# Designing an antibody against a Kribbella immunity protein domain

A lysine projects from a helix of our target, an Immunity protein 35 domain-containing protein from Kribbella. Our starting antibody Fv meets it with an aspartate from each chain. What does the surface around it want?

Target: MSVTEARTVLAAWLAQHSVAPDTWTPEALQGWHTSHAEEWIVFTSPGNANRLFLVADSNVFSFAPSELSLAKAVRAAREEGQR

Starting design: VH: EVQLVESGGGLVQPGGSLRLSCAASGFTISDYLMNWVRQAPGKGLEWVGEILSMRSRGTTHYAESVKGRFTISRDDSKNSLYLQMNSLKTEDTAVYYCARDGEDYSFDGPEDLYPVPWGQGTTVTVSS VL: DIVMTQTPLSLSVTPGQPASISCKSSQSLRASNIFTSLNWVLQKPGQSPQRLIYEGSNRLSGVPDRFSGSGSGTDFTLKISRVEAEDVGVYYCMQDLDFDTFGQGTKLEIK

In silico complex, binder last:
Amino acid sequence: MSVTEARTVLAAWLAQHSVAPDTWTPEALQGWHTSHAEEWIVFTSPGNANRLFLVADSNVFSFAPSELSLAKAVRAAREEGQR
Amino acid sequence: EVQLVESGGGLVQPGGSLRLSCAASGFTISDYLMNWVRQAPGKGLEWVGEILSMRSRGTTHYAESVKGRFTISRDDSKNSLYLQMNSLKTEDTAVYYCARDGEDYSFDGPEDLYPVPWGQGTTVTVSS
Amino acid sequence: DIVMTQTPLSLSVTPGQPASISCKSSQSLRASNIFTSLNWVLQKPGQSPQRLIYEGSNRLSGVPDRFSGSGSGTDFTLKISRVEAEDVGVYYCMQDLDFDTFGQGTKLEIK
């Protein structure tokens, strides 16, 4: 999965789960920091380093690194995505 | 206020069983990854196990030292976490703490960065 | 399993002086290019443990800035620039890359 594809998935997810109006587009996410953890692309907002988003395929998992390590979040996200 | 209160500790003979409770207030316990951690007298901290959030299917994992003997569960109606301890050994003598990890799924970001409290602990003594 | 080794195991410090605690992991704690699964935990006398530092160097709210974490890979350090009486207790490093493992603890005392 490319970072460009992951932005599209994350933008759609934020639009569905945000209490704010639909301002989320892939373009709005281009300033966000990205990294990789196994199969997941990790997004960090420039304004909030304590909220991360894991994206793989069509799945998104959101967490706070001050309360949950990236490794634990990956483990939790895999369980959430299983049938 | 977020609080965790452990209870159910006591004196038990080797081979016995005991169930510890951790009552949560100020948050919904099933939305979080929760841990049990123990501390033997005069020793350091030892992770016992975890239970993932309900969204993550409540999957449990355990330290090798307790695997097969201890079981972690939740009761959502009581907002409580449990540690069922079977086939207890003298090496299981410790203060047992519950601790919260991972915040509930919030896309508006975390409210603050304050340390998440551990409970005060409950003492288990396994002695002949 | 990841083994965490702390040095020293005991430290006696005059108030106002600096303190430094080292932690070494048996394998790299890098969770990604920029994330490190290393925490510092303090247990004050008669109290429950509390986390001070997450991801190697980030202080939780309410933690004084005289506490700083540094290091990467397998070698980590917690520094207290000026020890105060309220800083006494046992300090643990803890990895949360492959479940959780604590170091042995370092007891900080005031001279």
């Amino acid at each position: 999965m490319s970072v460009t594809e992951a932005r599209t998935v994350l933008a759609a997810w934020l639009a569905q789960h945000s209490v704010a109006p639909d301002t989320w587009t892939p373009e709005a996410l281009q300033g966000w920091h990205t990294s990789h953890a196994e199969e997941w692309i990790v997004f960090t907002s420039p304004g909030n380093a304590n909220r991360l988003f894991l994206v793989a395929d069509s799945n998104v998992f959101s967490f706070a690194p001050s309360e949950l390590s990236l490794a634990k979040a990956v483990r939790a996200a895999r369980e959430e995505g299983q049938r | 206020e977020v609080q965790l209160v452990e209870s159910g500790g006591g004196l038990v003979q080797p081979g016995g069983s005991l169930r510890l409770s951790c009552a949560a207030s100020g948050f919904t316990i099933s939305d979080y990854l929760m841990n049990w951690v123990r501390q033997a007298p005069g020793k350091g901290l030892e992770w016992v196990g975890e239970i993932l959030s309900m969204r993550s299917r409540g999957t449990t994992h355990y330290a090798e030292s307790v695997k097969g003997r201890f079981t972690i569960s939740r009761d959502d109606s009581k907002n409580s976490l449990y540690l069922q301890m079977n086939s207890l050994k003298t090496e299981d003598t410790a203060v047992y703490y519950c601790a919260r990890d991972g915040e509930d799924y919030s896309f508006d970001g975390p409210e603050d960065l304050y340390p998440v409290p551990w409970g005060q602990g409950t003492t288990v003594t396994v002695s002949s | 399993d990841i083994v965490m080794t702390q040095t020293p195991l005991s430290l006696s410090v005059t108030p106002g002086q600096p303190a430094s605690i080292s932690c070494k992991s048996s394998q790299s704690l890098r969770a990604s290019n920029i994330f490190t699964s290393l925490n510092w935990v303090l247990q004050k006398p008669g109290q429950s443990p509390q986390r001070l530092i997450y991801e190697g160097s980030n202080r939780l709210s309410g933690v004084p800035d005289r506490f700083s974490g540094s290091g990467s890979g397998t070698d980590f350090t917690l520094k207290i620039s000026r020890v105060e009486a309220e800083d006494v207790g046992v300090y643990y490093c803890m990895q949360d890359l492959d479940f959780d493992t604590f170091g042995q603890g370092t007891k900080l005392e005031i001279k």

Every structure and outcome here comes from a computer model rather than an experiment, so real binding may differ. Antibody residues are marked heavy or light and numbered sequentially along each chain. Each candidate is compared with the baseline, the best design so far.

## Heavy F107G and V116Y, light F99L

Heavy F107 rests on target W13 and S18, heavy V116 grazes target E67, and light F99 lies against target R75. What if they become glycine, tyrosine and leucine?

Prediction: The candidate is expected to be a weaker binder. It has no reliable placement, so lost aromatic packing is only a possible cause.

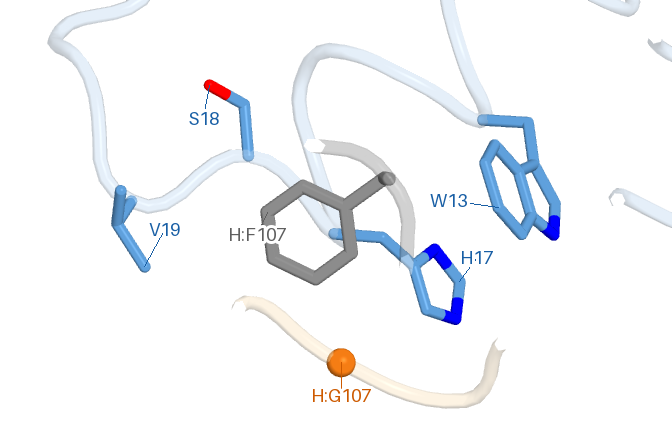
Heavy F107G is overlaid on the baseline pose, with the old residue gray, the new orange, and target W13, H17 and S18 blue. Dashes in these pictures mark polar contacts in a single prediction; some don't hold up in repeat predictions, and the text doesn't count them.

## Heavy L52D and R57Y

Heavy L52 touches target E79, while heavy R57 lies along target E79, Q82 and R83, hydrogen-bonding to the first two backbones. How do aspartate and tyrosine compare?

Prediction: We expect a weaker binder, with an uncertain pose. An acid near target E79 may be repelled, or the arginine's bonds may be missed.

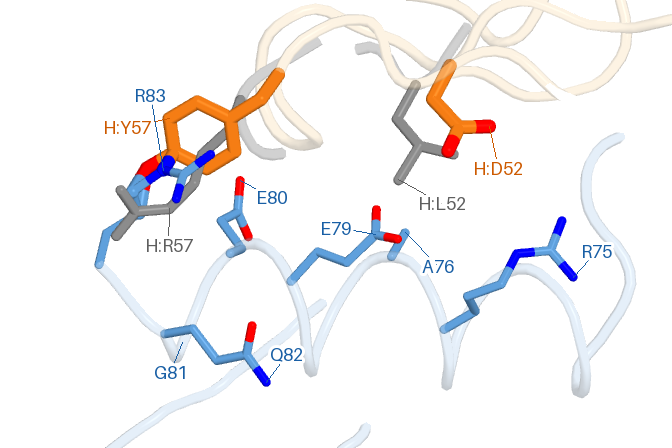
Heavy L52D and R57Y appear with target R75, E79, Q82 and R83.

## Heavy R57Q, D101Q and F107G

Heavy R57 holds the target's tail, heavy D101 forms a salt bridge with target K72, and heavy F107 meets target W13 and S18. What follows from two glutamines and a glycine?

Prediction: Weaker binding is expected. The model settles on no clear arrangement, and we cannot divide the blame.

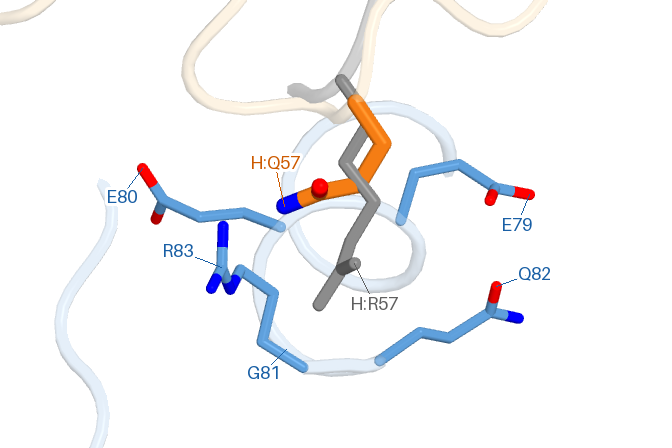
Heavy R57Q is shown with target E79, Q82 and R83.

## Heavy D104V, Y105S and G109V

In CDR-H3, heavy D104 skims target R51, heavy Y105 lies on target W13 and F61, and heavy G109 brushes target N48 and R51. What do valine, serine and valine do here?

Prediction: This is expected to be a far stronger binder, and it becomes the baseline. Heavy V104 nestles among target F61, F63, A73 and A76. Heavy S105 makes a backbone-to-backbone hydrogen bond with target S62, which heavy V109 just reaches. Covering a hydrophobic patch plausibly helps, though the three mutations share the credit.

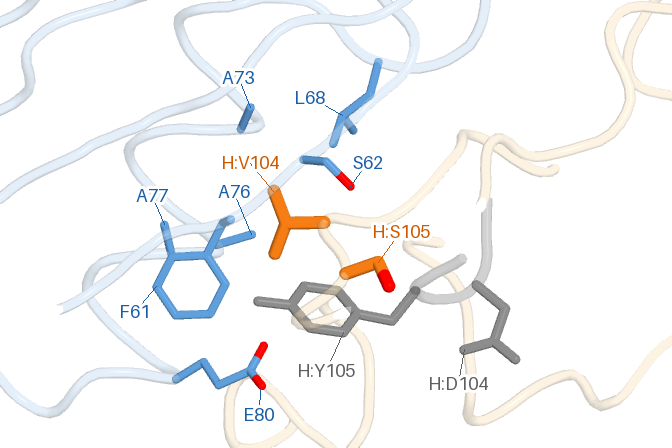
Heavy D104V and Y105S appear with target F61, S62, A73 and A76, the earlier binder overlaid on the candidate's pose.

## Heavy L33I and S105R, light Y54L

Heavy L33 leans on target K72, heavy S105 pairs with the backbone of target S62, and light Y54 covers target P65 and S66. How do isoleucine, arginine and leucine fare?

Prediction: A far weaker binder is expected, without a dependable pose. Arginine might crowd the backbone pairing, but either other mutation could be responsible.

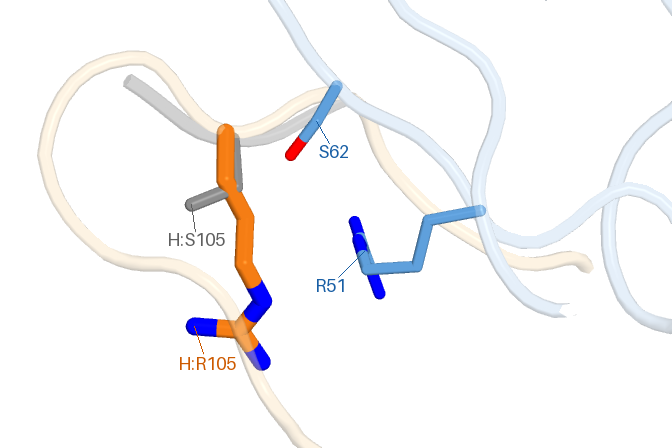
Heavy S105R is drawn with target R51 and S62.

## Heavy E103R

Heavy E103 sits near another acid, target E80. What happens when we reverse the antibody's charge here?

Prediction: The candidate is expected to be a stronger binder and is carried forward. Heavy R103 only grazes target S62, F63 and L68, while heavy L33 gains contact with target L68 and heavy V109 with target F53. With no new salt bridge, relief of repulsion is a likely explanation.

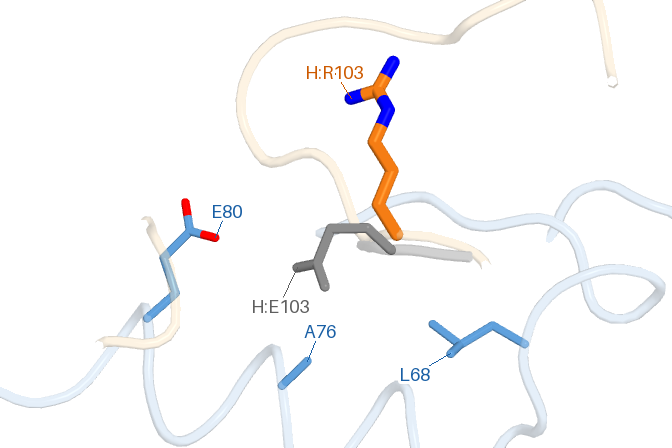
Heavy E103R appears with target L68, A76 and E80.

## Heavy G102P and V104D, light L97K

Heavy G102 bonds backbone to backbone with target E67, heavy V104 occupies the hydrophobic patch, and light L97 brushes target A71. What about proline, aspartate and lysine?

Prediction: We expect a far weaker binder, which the model cannot place with confidence. Proline lacks a backbone hydrogen donor and burying aspartate is costly, so both are suspects.

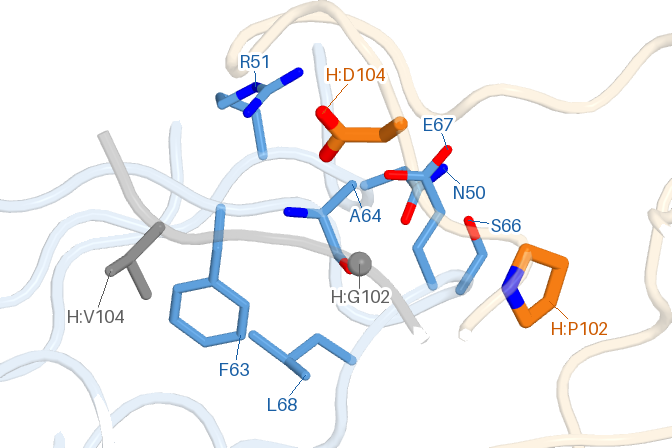
Heavy G102P and V104D are overlaid on the baseline pose with target F63, E67 and L68.

## Heavy L52Y, S56H and D101Y

Heavy L52 touches target E79, heavy S56 bonds to the backbone of target A76, and heavy D101 pairs with target K72. What if all three carry rings?

Prediction: Binding is expected to be about the same, and the baseline stays. Heavy Y52 meets target R75 and A76, heavy H56 hydrogen-bonds to target E80, and heavy Y101 lies on target L68 and K72. Heavy E50 switches its salt bridge from target R75 to K72, perhaps standing in for the lost aspartate.

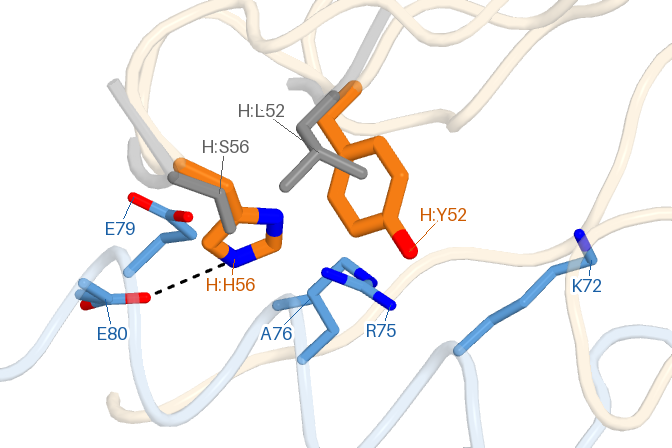
Heavy L52Y and S56H are shown with target R75, A76, E79 and E80.

## Heavy D101E

Heavy D101 bridges to target K72. Does lengthening the acid matter?

Prediction: An equally strong binder is expected, so we keep the baseline. Glutamate retains the salt bridge and adds packing against the lysine, apparently to little effect.

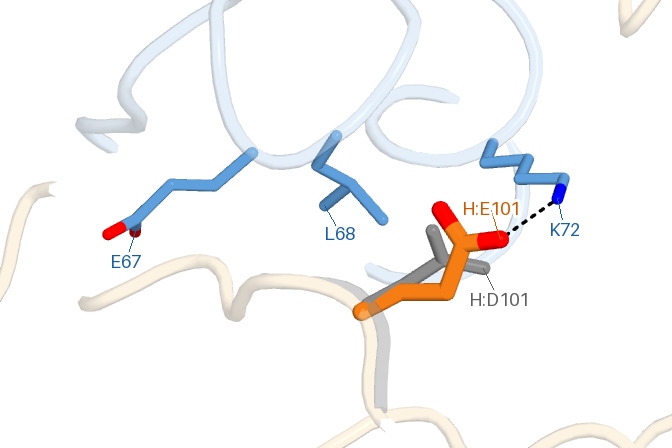
Heavy D101E appears with target E67, L68 and K72.

## Heavy V104L

Heavy V104 sits among target F61, F63, A73 and A76. What does one more carbon do?

Prediction: Leucine is expected to give a weaker binder. It keeps those partners and adds target A77, so the contacts alone do not explain the loss. Valine's compact shape may simply fit better.

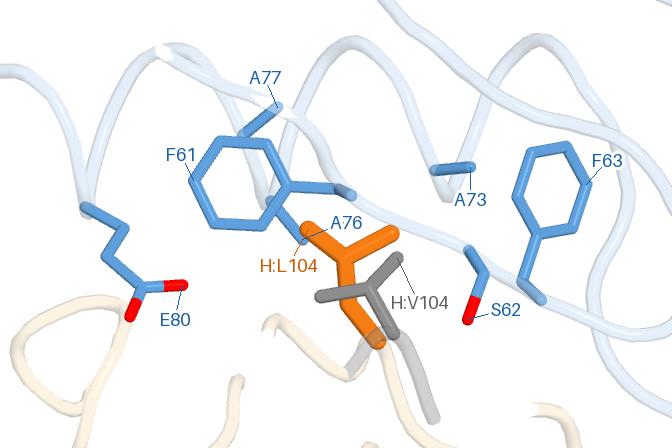
Heavy V104L is drawn with target F61, F63, A73, A76 and A77.

## Heavy S56Y and V104Y, light S37R

Heavy S56 bonds to target A76, heavy V104 covers the hydrophobic patch, and light S37 skims target S69. How do two tyrosines and an arginine change things?

Prediction: This candidate is expected to be a far weaker binder, and it docks differently. Heavy Y56 takes over target F61 and F63, heavy Y104 moves to target S66, and light R37 bonds to the backbone of target P65. The added bulk may be incompatible with the previous arrangement.

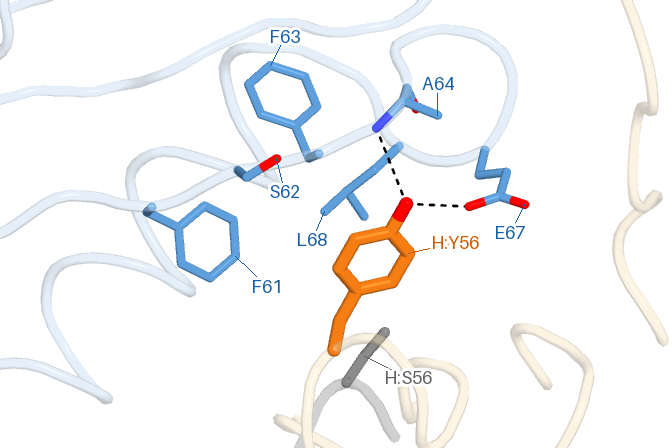
Heavy S56Y appears with target F61, F63, A64 and E67, the baseline overlaid on the candidate's pose.

## Heavy D108L and Y114D

Through their backbones, heavy D108 hydrogen-bonds to target S62 and heavy Y114 to target E67. What comes of leucine and aspartate?

Prediction: Expected binding is essentially unchanged, as is the baseline. Heavy L108 settles against target W13, S18, R51 and F53, while heavy D114 scarcely reaches target E67. Heavy V109 loses its packing against target W13 and R51, suggesting that neighbors merely trade contacts.

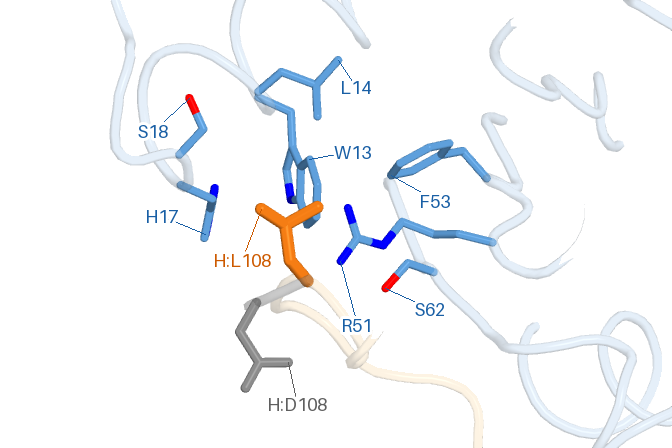
Heavy D108L is shown with target W13, S18, R51 and F53.

## Light F99Y

Light F99 lies against target R75. Does a hydroxyl on the ring make a difference?

Prediction: We expect a comparable binder and retain phenylalanine. Tyrosine rests on the same arginine, and its hydroxyl seems to add nothing.

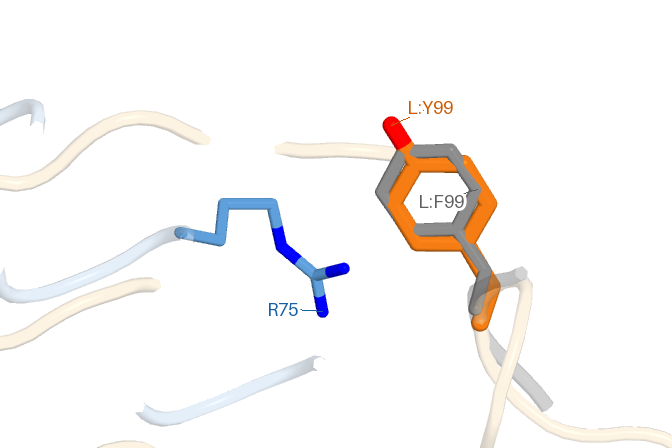
Light F99Y appears beside target R75.

## Heavy L52R and D101E

Heavy L52 touches target E79, and heavy D101 pairs with target K72. What do arginine and glutamate do together?

Prediction: A stronger binder is expected, and both mutations join the baseline. Heavy R52 forms a salt bridge with target E79 despite lying against the positive target R75. Heavy E101 keeps the bridge to target K72, while heavy E50 loses its own to target R75. Since heavy D101E alone changes little, the new charge pair is the likelier cause, though arginine is not tested alone.

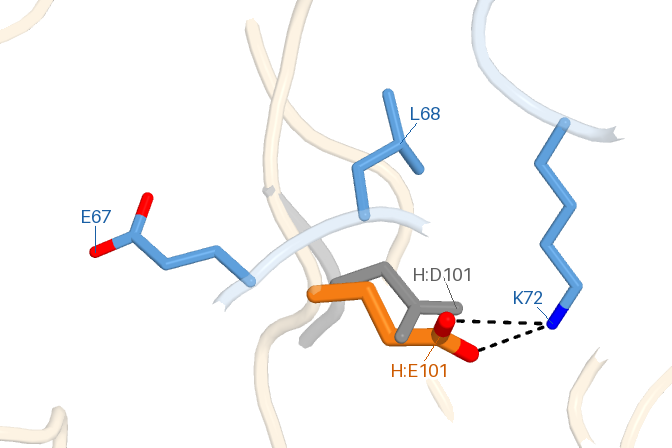
Heavy D101E is drawn with target E67, L68 and K72.

## Heavy Y114P

In this baseline, heavy Y114 of CDR-H3 makes no consistent contact with the target. What does proline do there?

Prediction: The candidate is expected to be a stronger binder and becomes the baseline. Proline has no lasting target contact either, so contacts offer no explanation. It may help hold the loop in shape.

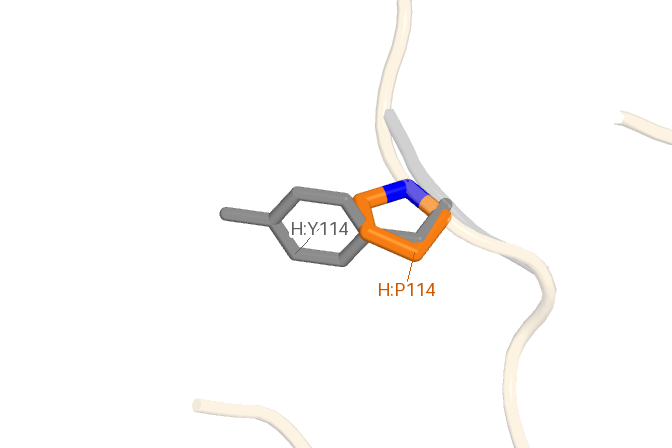
Heavy Y114P is shown with no target residue near enough to draw.

## What does this target want?

The best design carries heavy L52R, D101E, E103R, D104V, Y105S, G109V and Y114P. It is expected to be a far stronger binder than the start, and its interface is modelled with confidence.

Final design: VH: EVQLVESGGGLVQPGGSLRLSCAASGFTISDYLMNWVRQAPGKGLEWVGEIRSMRSRGTTHYAESVKGRFTISRDDSKNSLYLQMNSLKTEDTAVYYCAREGRVSSFDVPEDLPPVPWGQGTTVTVSS VL: DIVMTQTPLSLSVTPGQPASISCKSSQSLRASNIFTSLNWVLQKPGQSPQRLIYEGSNRLSGVPDRFSGSGSGTDFTLKISRVEAEDVGVYYCMQDLDFDTFGQGTKLEIK

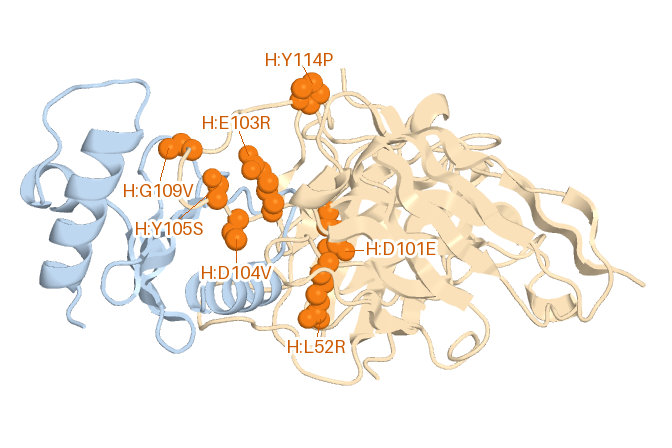
The whole complex shows the target in pale blue, the binder in pale orange and the mutated side chains as orange spheres.

The predictions favor a compact hydrophobic residue at heavy 104, with valine against target F61, F63, A73 and A76. Beside it, heavy G102 and S105 pair with the backbone of target E67 and S62, and heavy V109 covers target W13, R51 and F53.

They also favor complementary charges: heavy R52 with target E79, heavy R100 with target E67, and either acid at heavy 101 joining light D100 at target K72. The unchanged light chain supplies aromatic packing, with light F35 on target V42, L52 and L70, and light Y54 on target P65 and S66. Away from direct contact, proline is preferred over tyrosine at heavy 114.

The predictions argue against glutamate at heavy 103, near target E80, and against enlarging heavy 104 even to leucine. Aspartate or tyrosine at heavy 104, proline at heavy 102 and arginine at heavy 105 also look unfavorable, though that evidence comes only from combined mutations.